Researcher: The site has a lone phenylalanine, set in a helix among leucines and close to exposed strand edges. It belongs to a bacterial Pif1-like DNA helicase domain, and the binder is a 66-residue miniprotein.

Target: MLVIKLAVDKIIRRTHRRDDDKPWLLSYYLPMRAPNVPLKKLDLNPLFKKALHLMEESDKNVLVTGRAGTGKSTLLEHFRSITRKETVVLAPTGVAAVNVSGQTIHSFFRFSPNMTTVNIKRVANPVYAKIDAIVIDEISMVRADLLDCVDNFLRMNGRTKGVPFGGIQMIFIGDLY

Starting binder: GKKVKAEALYDKENGIGFIIIEVYDEDKGEEYIVIHFVELKKNPTEEDLKALQELAKKLAEALANQ

Structure prediction before any mutation:
């Protein structure tokens, strides 16, 4: 999971100014197995079907990004309607949580406003061990230290102890704004 | 190192593009997926579609080199 956070950081934080709008372009001239990226013509249903398949049928962590945000919200709505996973939808603020019919991160984990990783402890509540997936919307608004608290909490209280996020599939949704 | 697999998809009628990147970090044994939405204009030109492919390539390269 730290890898997804680092990937988001590399995508979002590589520009120093707004007029430098393509930071990833500067790092690359490269060769690597420079992919010949295949291009597929598709209608909207197959596009969501592929994304939904990756979210539902695997346990891989997922980052959903993009500016306008309209496709991201539609994808989340579709996922919630079709998923068989025990899924919790979270957001960093109360307003964002209402918009996705979810909860705040602090409310779900019962974090105090001043929570740090040194305050993480085992809890008796069994709900955290029954979760298959956690969606965090508005991930760009989530501070790295709060995400570390979520990770540490789930390593201690999640489905599988001692592994990143307790072995729970993490689905982060946000944009670059 | 990292292995990446990237695919660009588009919906011509609604002006929506997707870039899907599957990443495998061999050093950490971790796998994750990036889905990046891109706005296109309706009935995108060949140049617009080439730009989408170039963006997908650059995102994949950036993820591979972190």
């Amino acid at each position: 999971m730290l890898v997804i956070k680092l990937a988001v950081d590399k995508i979002i934080r590589r520009t120093h100014r707004r007029d430098d709008d393509k930071p990833w372009l500067l790092s690359y001239y490269l060769p690597m197995r420079a992919p010949n990226v295949p291009l597929k013509k598709l209608d909207l249903n197959p596009l969501f079907k592929k994304a939904l398949h990756l979210m539902e049928e695997s346990d891989k962590n997922v980052l959903v990004t993009g500016r306008a945000g309209t496709g991201k919200s539609t994808l989340l709505e579709h996922f919630r309607s079709i998923t068989r996973k025990e899924t919790v939808v979270l957001a960093p603020t109360g307003v964002a949580a209402v918009n996705v019919s979810g909860q705040t991160i602090h409310s779900f984990f019962r974090f105090s406003p001043n929570m740090t990783t040194v305050n993480i402890k085992r809890v008796a509540n069994p709900v955290y061990a029954k979760i298959d997936a956690i969606v965090i919307d508005e991930i760009s608004m989530v501070r790295a230290d709060l995400l570390d608290c979520v990770d540490n909490f789930l390593r201690m209280n999640g489905r599988t102890k001692g592994v990143p996020f307790g072995g729970i599939q993490m689905i982060f949704i946000g944009d670059l704004y | 190192g990292k292995k990446v697999k990237a695919e660009a998809l588009y919906d011509k009628e609604n002006g929506i593009g997707f870039i899907i990147i599957e990443v495998y970090d061999e050093d950490k044994g971790e796998e994750y997926i990036v889905i990046h939405f891109v706005e296109l204009k309706k009935n995108p030109t060949e140049e617009d579609l080439k730009a989408l492919q170039e963006l997908a390539k650059k995102l994949a390269e950036a993820l591979a080199n972190q």

Modeller: That residue is the target's Phe48. The binder's first strand pairs with the target's backbone from Pro38 to Leu42, and its third from Asn61 to Thr65. However plausible, these structures and binding effects are computed, not measured. Each step mutates the parent sequence, the best binder so far.

Researcher: Take E7I+H36I+Q66L. Binder Glu7 forms salt bridges with target Lys40 and Lys50, His36 hydrogen-bonds to target Thr65, and Gln66 grazes target Leu6. Stronger binder, weaker binder or no change?

Modeller: Much weaker, by prediction. The binder moves and Leu66 meets target Lys5 and Val8, but the isoleucines cannot make the salt bridges or hydrogen bond, a likely cost.

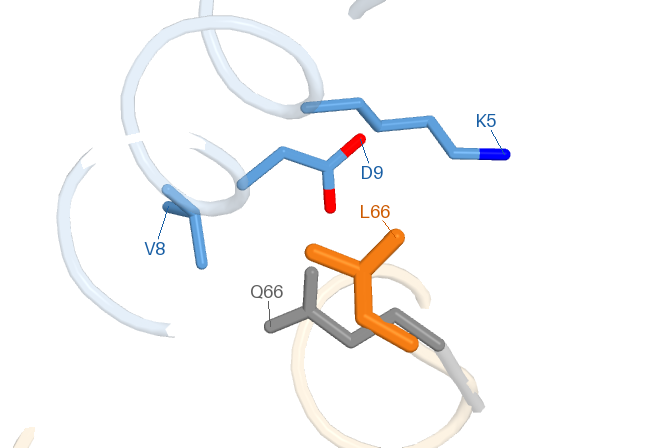
Q66L near target Lys5, Val8 and Asp9, with the old binder overlaid on the new pose, the old side chain gray, the new orange and target residues blue. Dashes in these pictures mark polar contacts in a single prediction; the text counts only contacts that most of the models share.

Researcher: Next is F37N+Q53F+Q66I. Binder Phe37 nestles among target Phe48, Val64, Gly71, Lys72 and Leu75, and Gln53 hydrogen-bonds to target Val37's backbone. Does this raise, lower or preserve binding?

Modeller: It lowers predicted binding sharply. Asn37 keeps only its backbone bond and Phe53 loses contact, though Ile66 finds target Lys5 and Val8. Emptying a largely hydrophobic pocket probably matters most.

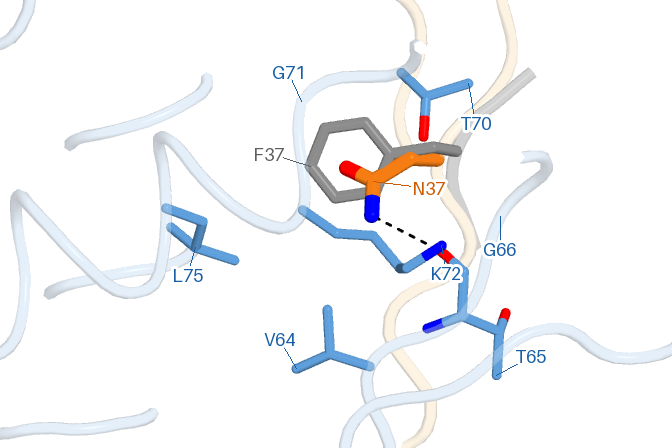
F37N with target Val64, Gly71, Lys72 and Leu75.

Researcher: Of the positions in D25F+E31W+E39W+N65I, only binder Glu31 touches the target, at Lys60. Should this bind worse than the parent sequence?

Modeller: Yes, it is predicted to. Trp31 still lies against target Lys60, Trp39 reaches target Pro35 and Phe25 brushes target Ala7. Removing acids that face a lysine-rich surface may outweigh those gains.

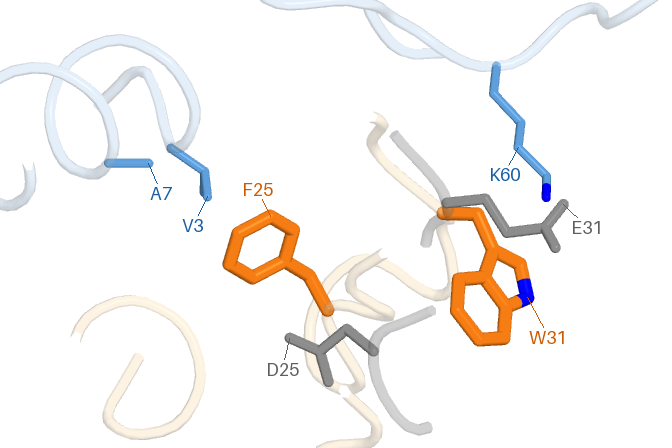
E31W and D25F with target Val3, Ala7 and Lys60.

Researcher: In D11S+F18M+H36E, binder Asp11 bonds to target Leu44's backbone, Phe18 covers target Leu47 and Phe48, and His36 bonds to target Thr65. Which bin: stronger, weaker or unchanged?

Modeller: Stronger, as modelled, so this becomes the parent sequence. The binder resettles, with Met18 along target Leu47, Lys50 and Ala51, and Glu36 hydrogen-bonding to target Thr65 and Tyr177. Ser11 makes only light contact. Flexible methionine may fit the helix better, but no mutation is isolated.

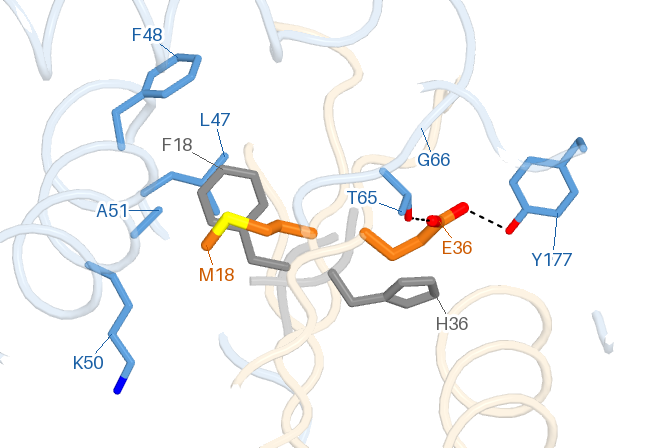
H36E and F18M with target Leu47, Lys50, Ala51, Thr65 and Tyr177.

Researcher: Consider E7Q+A8G+E13D+E61K. Binder Glu7 has its salt bridges, Ala8 pairs with the target's backbone, Glu13 sits near target Asp43, and Glu61 touches target Ala34. Is binding raised, lowered or preserved?

Modeller: Lowered, in the prediction. Asp13 escapes the like charge, but Gln7 loses the salt bridges. Gly8 keeps its backbone bonds, though glycine may loosen the strand.

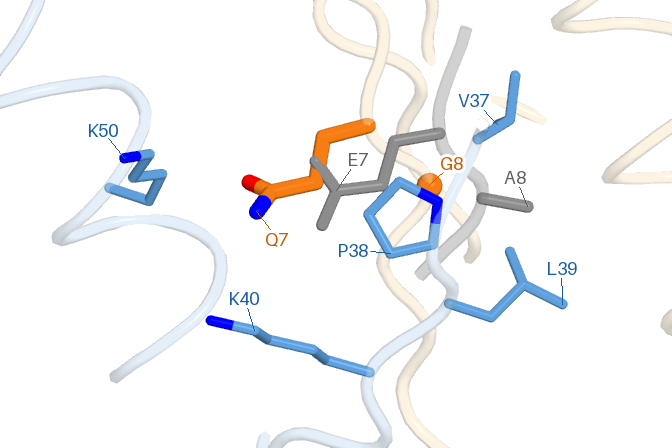
E7Q and A8G with target Pro38, Lys40 and Lys50.

Researcher: For K3I+K5V+S11M, binder Lys3 rests on target Tyr29 and Leu30, Lys5 on target Tyr28, and Ser11 skims target Leu42 to Leu44. Would you expect worse binding?

Modeller: Yes, I expect far worse. Met11 reaches target Leu47, but the binder shifts, its Asn14 leaves target Leu44, and Ile3 and Val5 lose the tyrosines. The bulkier residue at 11 may displace the adjoining loop.

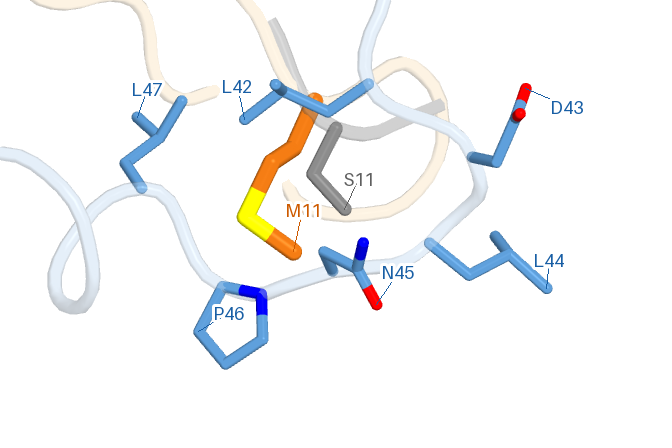
S11M with target Leu42, Asp43, Leu44 and Leu47.

Researcher: With A8V+F37M+Q66L, binder Ala8 contributes backbone bonds, Phe37 fills its pocket and Gln66 touches target Lys5. Stronger, weaker or no change?

Modeller: Essentially no predicted change, so the parent sequence stays. Val8 adds target Val37 and Leu39, while Leu66 has no lasting contact. Met37 loses target Leu75 but retains the rest of the pocket, which apparently accepts another large hydrophobe.

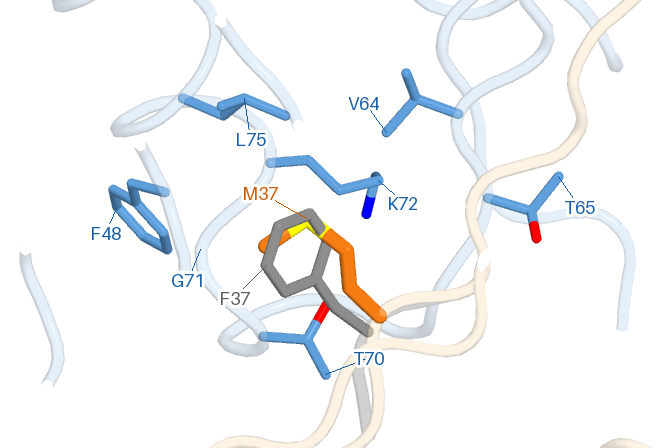
F37M with target Phe48, Val64, Lys72 and Leu75.

Researcher: Now K12D+I16L+L55A+Q66L. Binder Lys12 lies against target Lys41, Ile16 against target Leu47 and Gln66 against target Lys5, while Leu55 is off the interface. What happens to binding?

Modeller: Predicted binding rises, and these mutations join the parent sequence. Asp12 forms a salt bridge with target Lys41, Leu16 moves onto target Phe48, and Leu66 meets target Leu6, Ala7 and Lys10. Turning repulsion into attraction is a plausible cause. Q66L has already appeared without a gain, so its share is unclear.

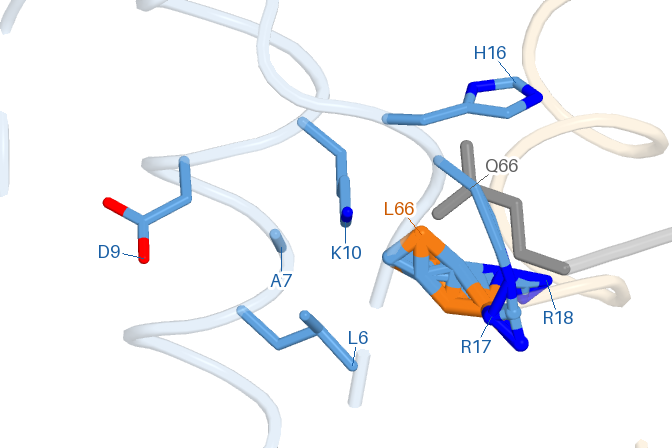
Q66L with target Leu6, Ala7 and Lys10.

Researcher: In A56I+L63M+N65V, binder Ala56 touches target Val37, Leu63 touches target Ile11, and Asn65 is free. Should we expect it to trail the parent sequence?

Modeller: Yes, its predicted binding is far worse. Ile56 still meets target Val37, but Met63 loses target Ile11 and binder Leu16 leaves target Phe48. A larger residue at 56 may push the helix out of position.

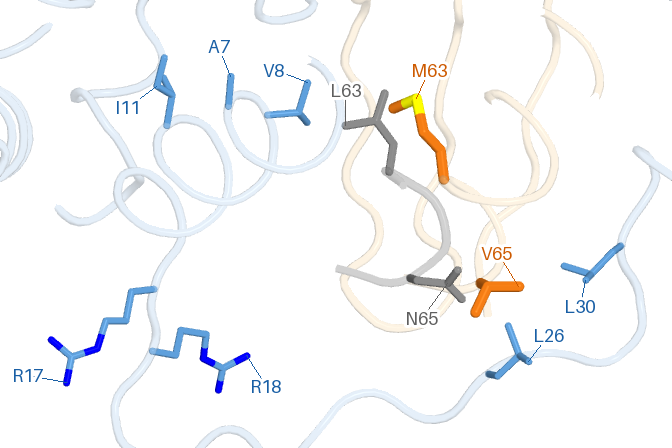
N65V and L63M with target Val8, Ile11 and Leu30.

Researcher: Sort K3A+E31L+I35L. Binder Lys3 grazes target Leu26, Glu31 lies by target Lys60, and Ile35 sits on target Ala51 and Val62.

Modeller: A weaker binder, by prediction. Leu35 adds target Val64, and Ala3 and Leu31 reach target Tyr29. However, binder Glu22 loses its salt bridge to target Lys60, so that lysine may be left short of acidic partners.

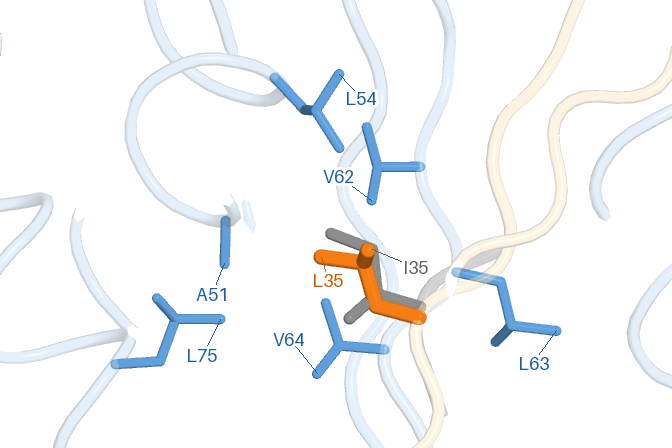
I35L with target Ala51, Val62 and Val64.

Researcher: What about V4T+A6I+E39D? Binder Val4 brushes target Tyr29 and Met32, Ala6 touches target Val37, and Glu39 skims target Thr70.

Modeller: Modelled binding is preserved. Ile6 keeps target Val37, while Thr4 and Asp39 give up contacts that were probably too light to matter.

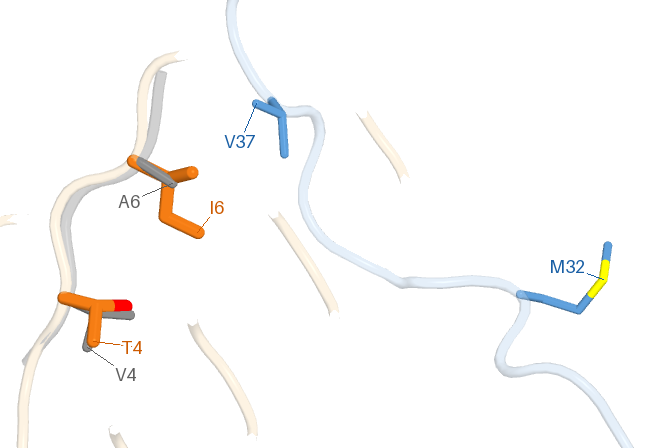
A6I and V4T with target Met32 and Val37.

Researcher: In V23I+Y24H+E39F, only binder Glu39 has even a faint contact, with target Thr70. Is this likely to bind worse?

Modeller: No, it should bind about the same. Phe39 settles against target Gly69 and Thr70, and the other two stay clear. Covering this small, rather polar patch seems to offer little.

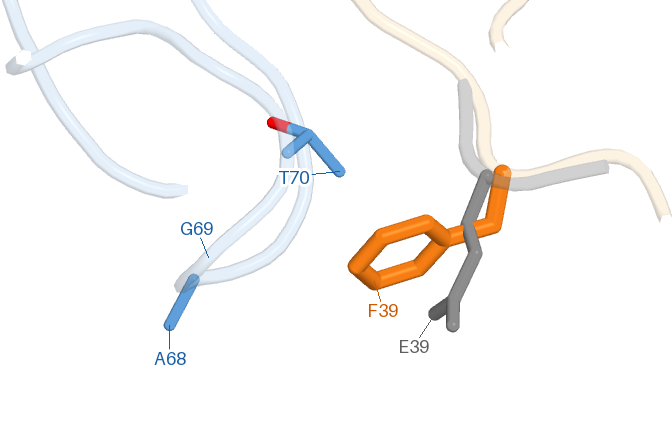
E39F with target Ala68, Gly69 and Thr70.

Researcher: Take A8P+L16A+N65M. Binder Ala8 makes backbone bonds with target Pro38 and Lys40, Leu16 contacts target Phe48, and Asn65 is free. Which bin?

Modeller: Weaker, as computed. Pro8 loses the pairing, which fits proline's lack of an amide hydrogen, and Ala16 no longer reaches target Phe48. Either could account for it.

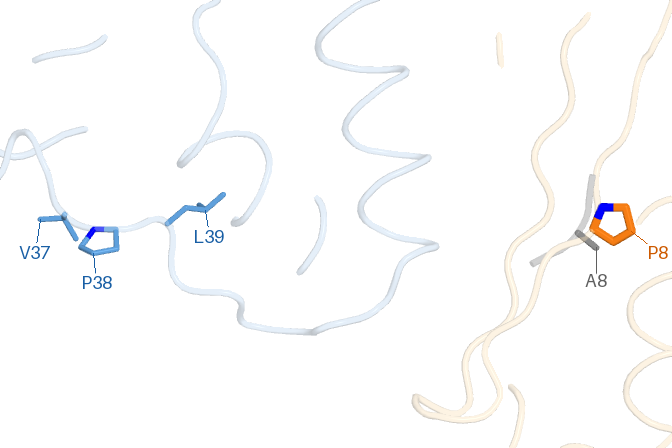
A8P with target Val37, Pro38 and Leu39.

Researcher: For K3F+E7Y+Y24V+E31K, binder Glu7 pairs with target Lys50 and Glu31 adjoins target Lys60, while Lys3 and Tyr24 contribute little contact. Does binding rise, fall or hold?

Modeller: It is predicted to fall. Tyr7 lies against target Pro38 and Lys50 without a salt bridge, and Lys31 puts a positive charge beside target Lys60. Both plausibly spoil the charge match.

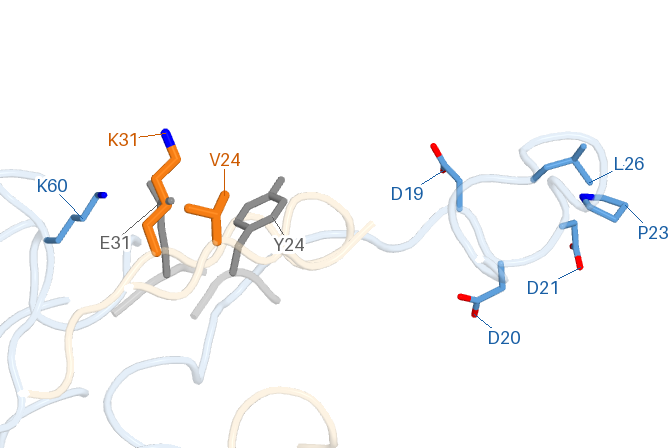
E31K and Y24V with target Asp20, Leu26 and Lys60.

Researcher: Consider Y10W+D12N+I20V+L63M. Binder Tyr10 spans target Leu39 to Lys41, Asp12 pairs with target Lys41, Ile20 touches target Lys50 and Leu54, and Leu63 meets target Ile11. Worse than the parent sequence?

Modeller: Yes, far worse in the prediction. Trp10 keeps the tyrosine's contacts, but Asn12 loses the salt bridge, Val20 loses target Lys50, and Met63 again abandons target Ile11. These losses may add up.

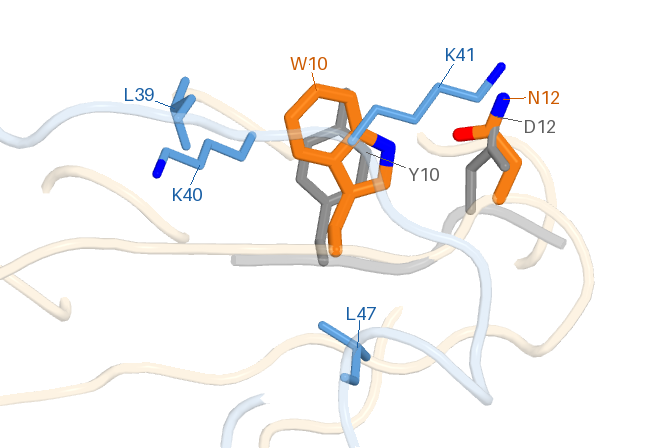
Y10W and D12N with target Leu39, Lys40 and Lys41.

Researcher: In K3E+Y24R+Y32H, the main contact is binder Tyr32, against target Val3, Ile4, Ala7 and Asn61. Stronger, weaker or unchanged?

Modeller: Predicted to be weaker. His32 instead meets target Ile11 and Ile12, bonding to the former's backbone, while Glu3 and Arg24 make no contact. The smaller, more polar ring probably holds the target's first helix less well.

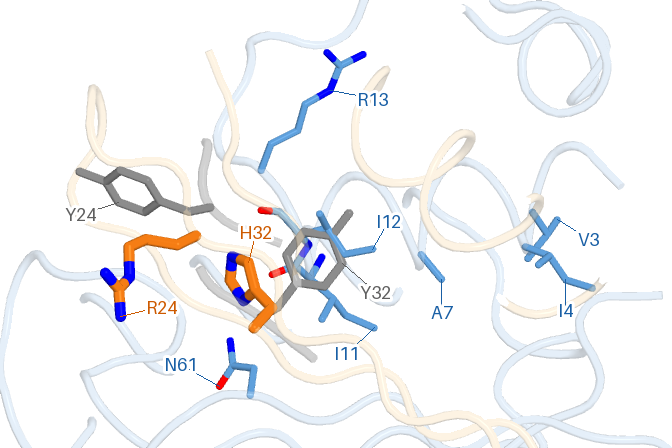
Y32H and Y24R with target Val3, Ile4, Ala7, Ile11 and Ile12.

Researcher: With E31D+L59Y+A62W, binder Glu31 adjoins target Lys60, and Leu59 and Ala62 graze target Ile11. Is binding raised, lowered or preserved?

Modeller: Preserved, as modelled. Asp31 keeps an acid by target Lys60. Both new rings contact target Ile11 and Trp24, and the contacts don't explain why that brings no gain.

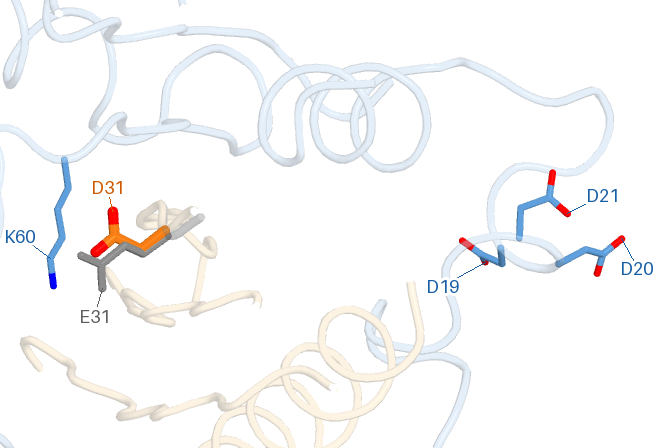
E31D with target Asp19, Asp20, Asp21 and Lys60.

Researcher: Take A8V+E30R+I33R+E39G. Binder Ala8 pairs with the target's backbone, Glu30 bonds to target Val3's backbone, Ile33 lies on target Leu54 and Lys60, and Glu39 skims target Thr70. Should it bind worse?

Modeller: Yes, that is the prediction. Arg33 gains a salt bridge to target Glu57 but crowds target Lys60, and Arg30 ends up beside target Arg13 and Arg14. Binder Glu7 and Glu22 lose their salt bridges. A8V was tolerated earlier, so added positive charge is the likelier cause.

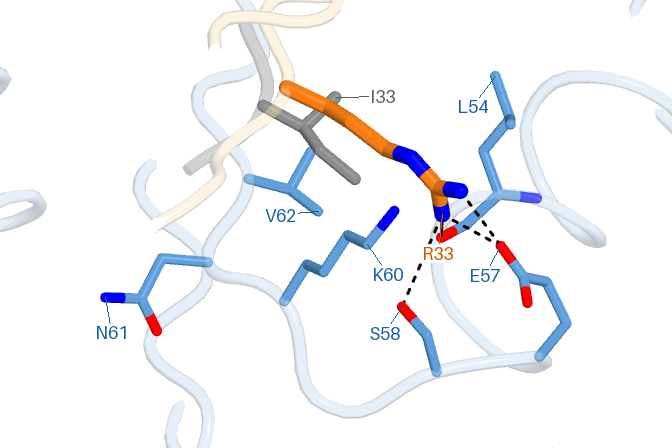
I33R with target Leu54, Glu57, Ser58 and Lys60.

Researcher: Which design is best overall?

Modeller: The one combining D11S+F18M+H36E with K12D+I16L+L55A+Q66L. It is predicted to bind far better than the start, with a confidently modelled interface.

Final binder: GKKVKAEALYSDENGLGMIIIEVYDEDKGEEYIVIEFVELKKNPTEEDLKALQEAAKKLAEALANL

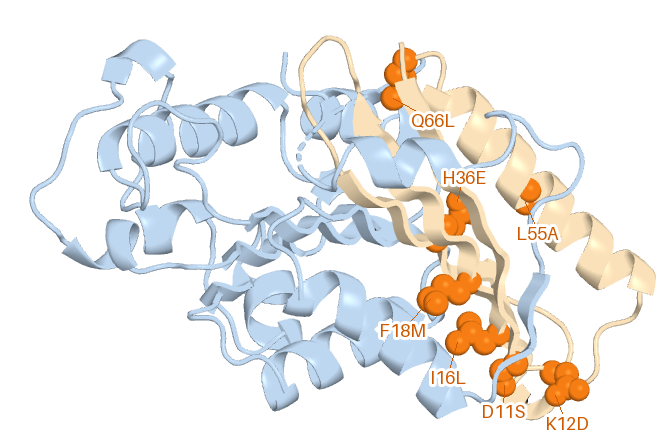
The final complex, with the target pale blue, the binder pale orange and side chains that differ from the start as orange spheres.

Researcher: What does this target want from a binder?

Modeller: The predictions favor backbone pairing on both edges, through binder positions 8 and 10 and positions 33, 35 and 37. Between them they favor hydrophobic side chains: phenylalanine or methionine at 37 for the pocket by target Phe48, and Leu16, Met18, Ile20, Ile33 and Ile35 along that helix and the neighboring strand. Binder Tyr32, Leu63 and Leu66 cover the target's first helix. Acids suit the rim, with binder Glu7 facing target Lys50, Asp12 facing Lys41, and Glu22 and an acid at 31 facing Lys60.

Most mutations came in groups, so individual credit is inferred. Still, the predictions argue against proline in a pairing strand, a small polar residue at 37, positive charge near the target's lysines, and trading rim acids for hydrophobic bulk.